A nanobody against a helical site on a DUF1641 domain-containing protein

A glutamine offers both its amide and its backbone for hydrogen bonding at this site on a DUF1641 domain-containing protein from Chloroflexota. Around it lie helical surfaces that mix aliphatic side chains, glycines and charges. All structures and binding effects described here are computed, and none is measured.

Target sequence: MNEIKRQQFKKQLDQLSGPIDLLSDPNLGNLFEILQKVLDDRSLQPEEIVENLGAAVEAVQAAMPDLSGMVDTAEVAKSMLELVGELLSNLGDFSS

Starting nanobody sequence: QVQLAESGGGLVQPGGSLRLSCSASGGTSGLILMGWYRQAPGKQRELVASIFMDPSGFTNYADSVKGRFTISRDNVEKRVYLEMNNLKPEDTAVYYCNAIDRDDNYWGQGTQVTVSS

Numbering runs sequentially along each chain and follows no antibody scheme. Initially, binder framework residues Y37, S50 and N60 hydrogen-bond to that glutamine, target Q61. CDR2 covers target V50, V57 and the stretch from V84 to S89, CDR1 reaches L81, and CDR3 meets K78, S79 and E82. All substitutions are in the binder. Each mutant is built from and compared with the working design, the best one so far.

(1) The P55I/F58I mutant is predicted to be strongly affinity-reducing. In CDR2, P55 only grazes target S89, while F58 lies against target V50 and L88. The mutant has no reliable binding pose. Isoleucine may cover that patch less well than a ring, or the loop may need proline's rigidity.

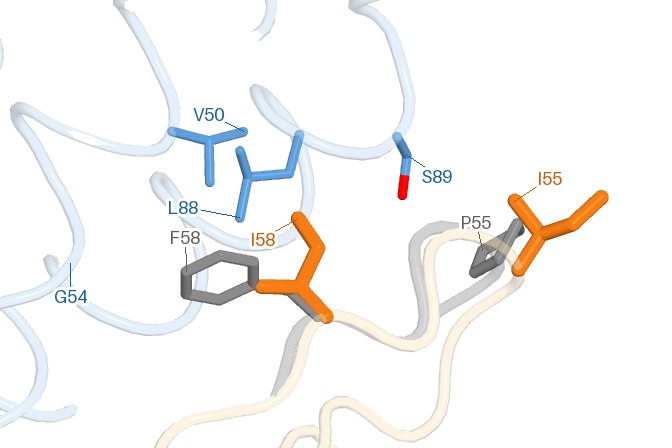
F58I and P55I overlaid on the earlier pose near target V50, L88 and S89, with old side chains gray, new ones orange and target residues blue. The close-ups each come from a single predicted structure, whose polar contacts are dashed; a bond that most other predictions lack is treated as absent in the text.

(2) L33R with F52D is expected to lower affinity. L33 in CDR1 touches target Q61 and L81, and F52 in CDR2 covers target V57, V84 and G85. The mutant cannot be placed with confidence. Both substitutions bring charge to largely nonpolar contacts, a plausible cost in either case.

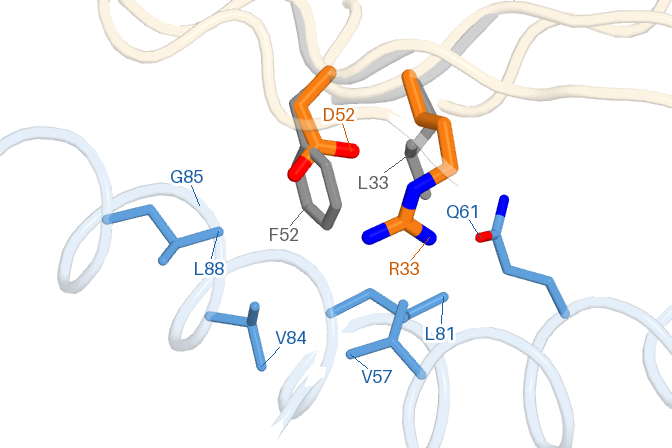
F52D and L33R overlaid on the earlier pose near target V57, Q61, L81 and V84.

(3) Consider S50L with S56N, which is predicted to worsen binding greatly. S50 hydrogen-bonds to target Q61, while S56 in CDR2 touches target L88 and bonds through its backbone to S89. No dependable pose emerges. Leucine cannot replace the hydroxyl at 50, but the larger asparagine may share the blame.

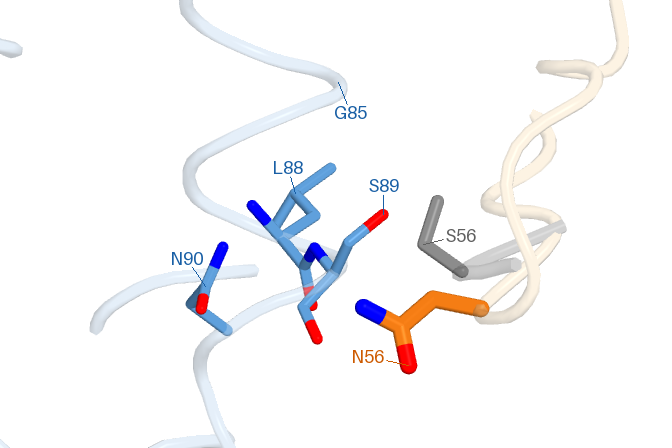
S56N overlaid on the earlier pose near target G85, L88 and S89.

(4) With S56V and R102L, the nanobody becomes a tighter predicted partner. In CDR3, R102 has a salt bridge to target E82 and a hydrogen bond to S79. L102 gives these up, rests against E82 and bonds through its backbone to target K78. V56 touches target L88 and S89 without serine's backbone bond. Binder P55 settles against S89, while D54 loses target G85 and S89. The salt bridge is evidently dispensable, and both substitutions enter the working design.

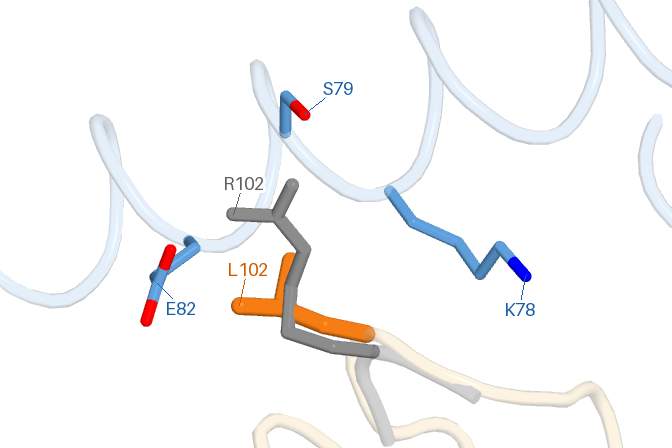
R102L beside target K78, S79 and E82.

(5) For F52L with L102P, the predicted outcome is a large loss of affinity. F52 spans target V57, V84, G85 and L88, and L102 has its backbone bond to target K78. The mutant's pose is uncertain. Leucine offers less flat surface than phenylalanine, and proline lacks a backbone NH and constrains the loop, so either could be responsible.

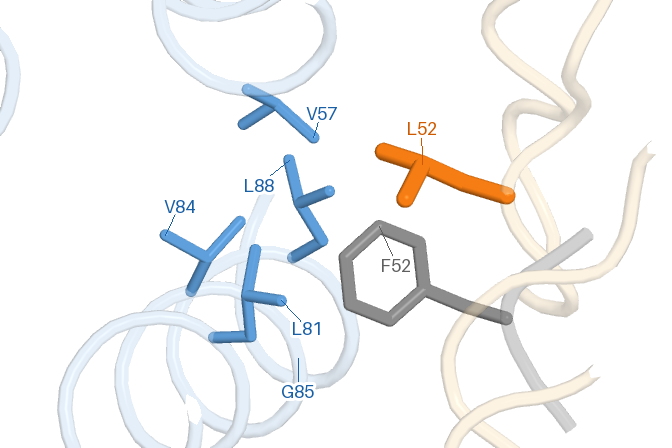
F52L beside target V57, V84, G85 and L88.

(6) With F52Y and D54N, the complex is predicted to form more readily. Y52 trades phenylalanine's contacts with target V57, V84 and L88 for contact with L81 and a hydrogen bond to its backbone, while staying over G85. D54 has no stable contact, whereas N54 bonds to target S89 and the G85 backbone. Both new side chains can donate to backbone carbonyls, which may explain their joint gain. Although binder L33, P55 and V56 lose contact with target Q61, S89 and L88, respectively, both substitutions are carried forward.

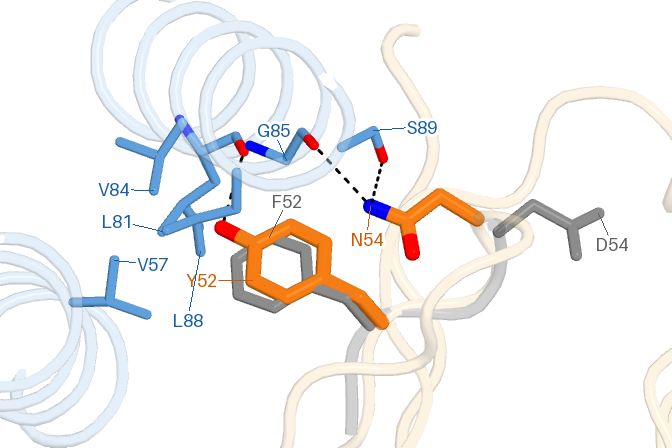
F52Y and D54N beside target L81, G85 and S89.

(7) The N54W/L102D mutant is strongly affinity-reducing in the prediction, and has no trustworthy pose. Tryptophan replaces the compact amide that bonds to target G85 and S89. Aspartate replaces a leucine lying against target K78 and E82. Crowding at 54 and repulsion from E82 are both possible causes.

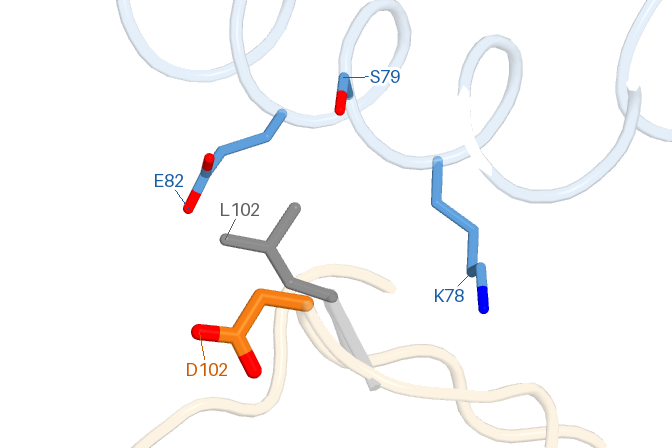
L102D overlaid on the earlier pose near target K78, S79 and E82.

(8) L33T is expected to leave affinity essentially intact. Leucine's contact with target L81 disappears, and threonine merely brushes Q61. Binder I32 takes up L81, and N60 engages target E58 and Q61 as L47 releases them, which may offset the loss. The working design keeps L33.

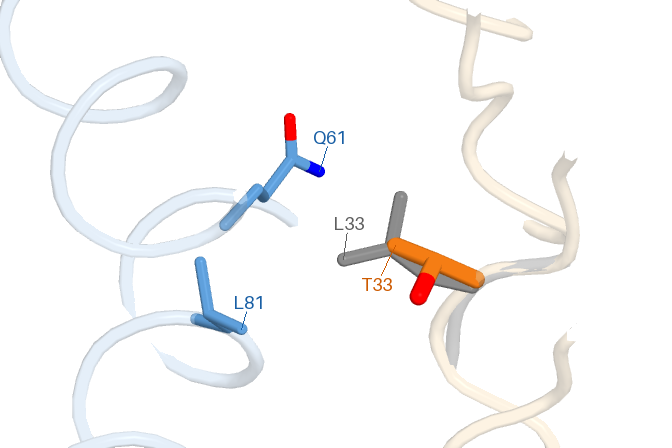
L33T beside target Q61 and L81.

(9) Consider L33N, which is predicted to weaken binding sharply. Asparagine leaves target L81 and hydrogen-bonds to Q61, while binder L47 gains contact with target A62. These contacts alone do not explain so large a drop. Leucine and threonine both carry methyl groups, so the position may need some nonpolar character.

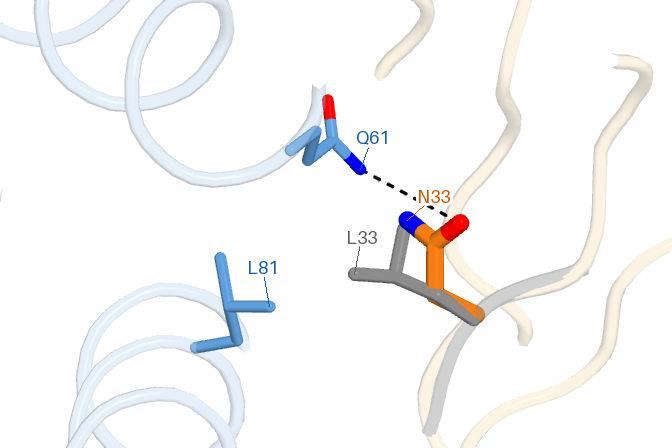
L33N beside target Q61 and L81.

(10) Y52N with N105W makes the nanobody a much looser predicted partner. Y52 lies over target L81 and G85 and bonds to the L81 backbone, whereas N105 in CDR3 only skims target M64. The mutant cannot be positioned reliably. Asparagine is probably too short to stand in for tyrosine, though the added tryptophan may also interfere.

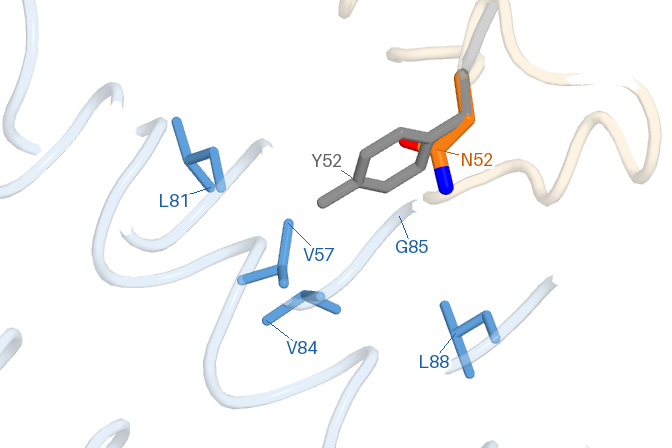
Y52N overlaid on the earlier pose near target L81, V84 and G85.

(11) For S50Y with F58Y, the predicted outcome is a large loss of affinity, with no convincing pose. A bulky ring replaces the serine bonded to target Q61, and a hydroxyl is added to the ring against target V50 and L88. Both larger residues tried at 50 accompany large losses, hinting at limited room, but neither is tested alone.

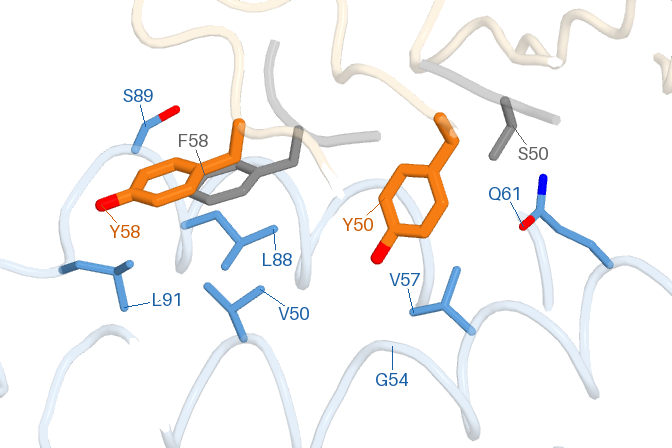
F58Y and S50Y beside target V50, Q61 and L88.

(12) With D103E and D104A, the complex is predicted to form about as readily. In CDR3, E103 keeps the backbone hydrogen bond that D103 makes to target K78, and A104 stays as marginal to K78 as D104. A main-chain bond can survive a change of side chain, which may explain the tolerance. Neither substitution is retained.

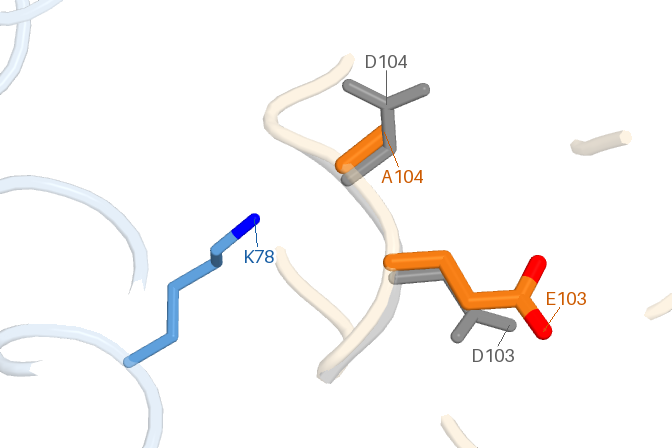
D103E and D104A beside target K78.

(13) Y52R is predicted to be a strongly affinity-reducing substitution. Tyrosine's ring covers target L81 and G85 and its side chain can reach the L81 backbone, whereas the arginine mutant has no well-defined pose. Arginine also donates hydrogen bonds, but its flexible, charged side chain probably suits this nonpolar surface poorly.

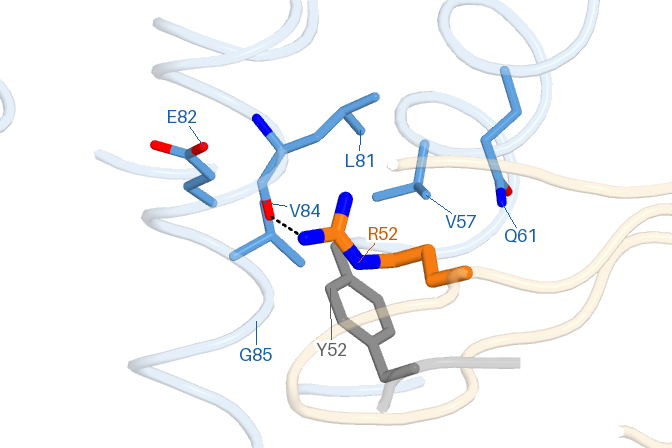
Y52R beside target V57, L81, V84 and G85.

(14) V56S is expected to raise affinity. V56 touches only target S89, while the restored serine also reaches L88 and regains its backbone bond to S89. Binder N54 additionally settles against target G85. The smaller residue may let CDR2 sit closer, and it joins the working design. This suggests that R102L drove the gain in mutant 4, although the surrounding loop has since changed.

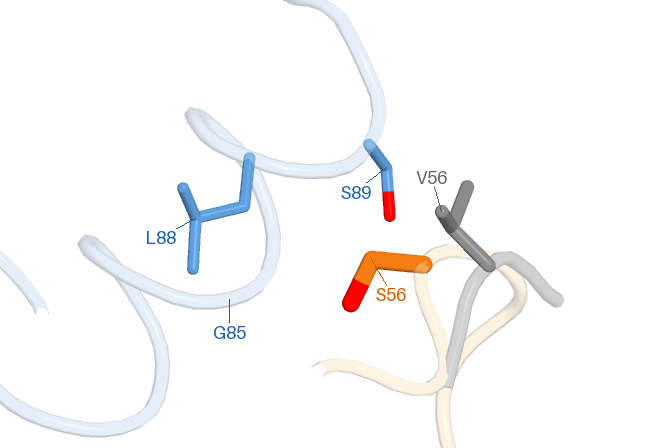
V56S beside target G85, L88 and S89.

(15) Consider Y52R with I100N, which is predicted to worsen binding greatly. It removes the tyrosine at target L81 and G85 and the CDR3 isoleucine against target K78, and no credible pose results. Y52R is already very damaging alone in mutant 13, so little can be inferred about I100N.

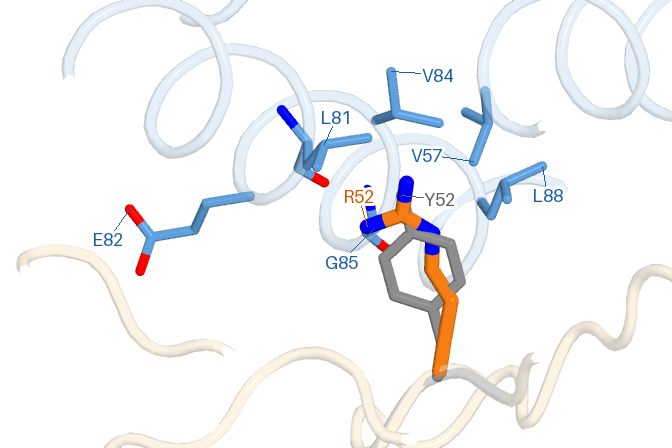
Y52R overlaid on the earlier pose near target V57, L81 and G85.

(16) S29D leaves the nanobody an essentially unchanged partner in the prediction. Neither serine nor aspartate at this CDR1 position makes lasting contact with the target, so the new charge presumably faces solvent. The working design keeps S29.

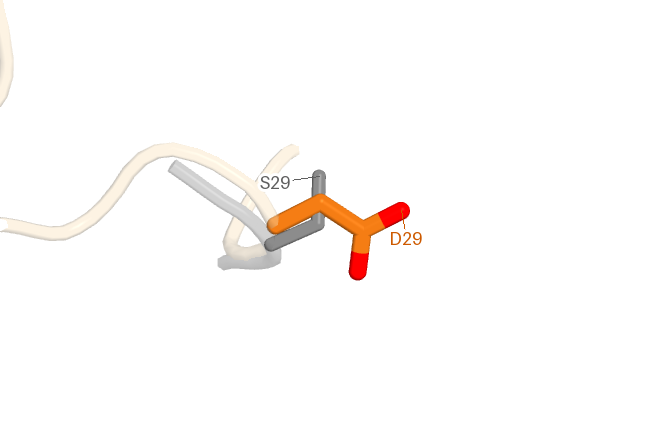
S29D, with no target residue close enough to be drawn.

(17) For F58G, the predicted outcome is a loss of affinity. Phenylalanine lies against target V50 and L88, whereas glycine makes no stable contact. The ring probably contributes by burying this hydrophobic patch, and F58 stays.

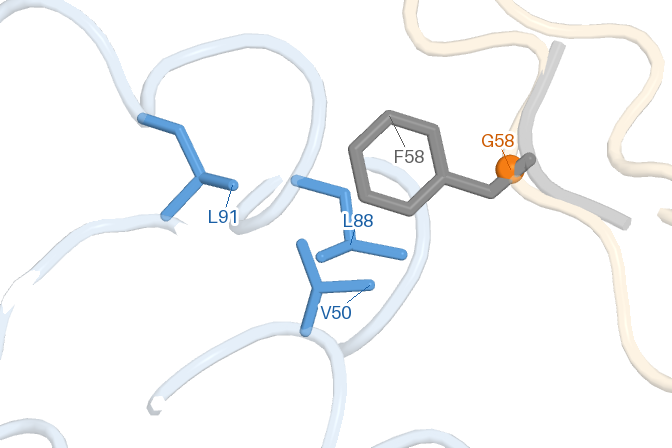
F58G beside target V50, L88 and L91.

The best design is mutant 14, which differs from the start by F52Y, D54N and R102L. It is predicted to bind far better than the starting nanobody, with moderate confidence in the modelled interface.

Final nanobody sequence: QVQLAESGGGLVQPGGSLRLSCSASGGTSGLILMGWYRQAPGKQRELVASIYMNPSGFTNYADSVKGRFTISRDNVEKRVYLEMNNLKPEDTAVYYCNAIDLDDNYWGQGTQVTVSS

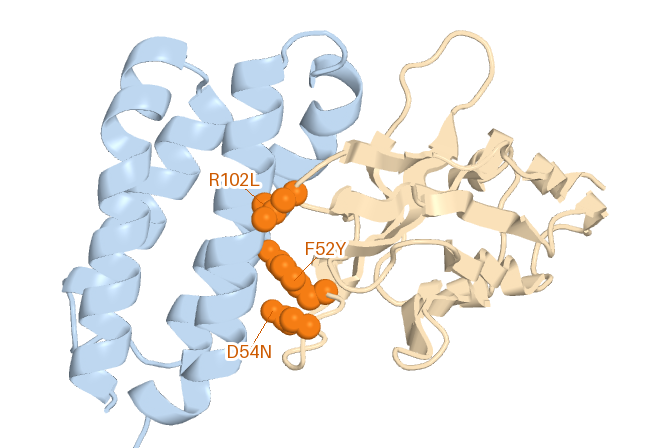
The final complex, with the target pale blue, the binder pale orange and the side chains that differ from the start as orange spheres.

The predictions favor a binder whose CDR2 fits closely along the target helix from L81 to S89. Position 52 suits an aromatic ring over target G85, with tyrosine adding a bond to the L81 backbone. Its partner in the best design is asparagine at 54, bonded to target G85 and S89. Serine is preferred to valine at 56, and phenylalanine at 58 covers target V50 and L88.

Around target Q61, the favored design keeps a small hydroxyl at binder position 50, the backbone-binding Y37, and leucine at 33, where threonine is also tolerated. Binder Y37 and W107 flank target P65. In CDR3, I100 and L102 supply aliphatic contact with target K78, and no salt bridge to E82 appears necessary. Positions 29, 103 and 104 accept the changes tried.

The clearest substitutions to avoid are arginine at 52, asparagine at 33 and glycine at 58, each predicted to weaken binding on its own. Bulk at 50 or 54, other nonaromatic residues at 52, isoleucine or tyrosine at 58, and proline or aspartate at 102 are also disfavored, though only on the evidence of paired substitutions.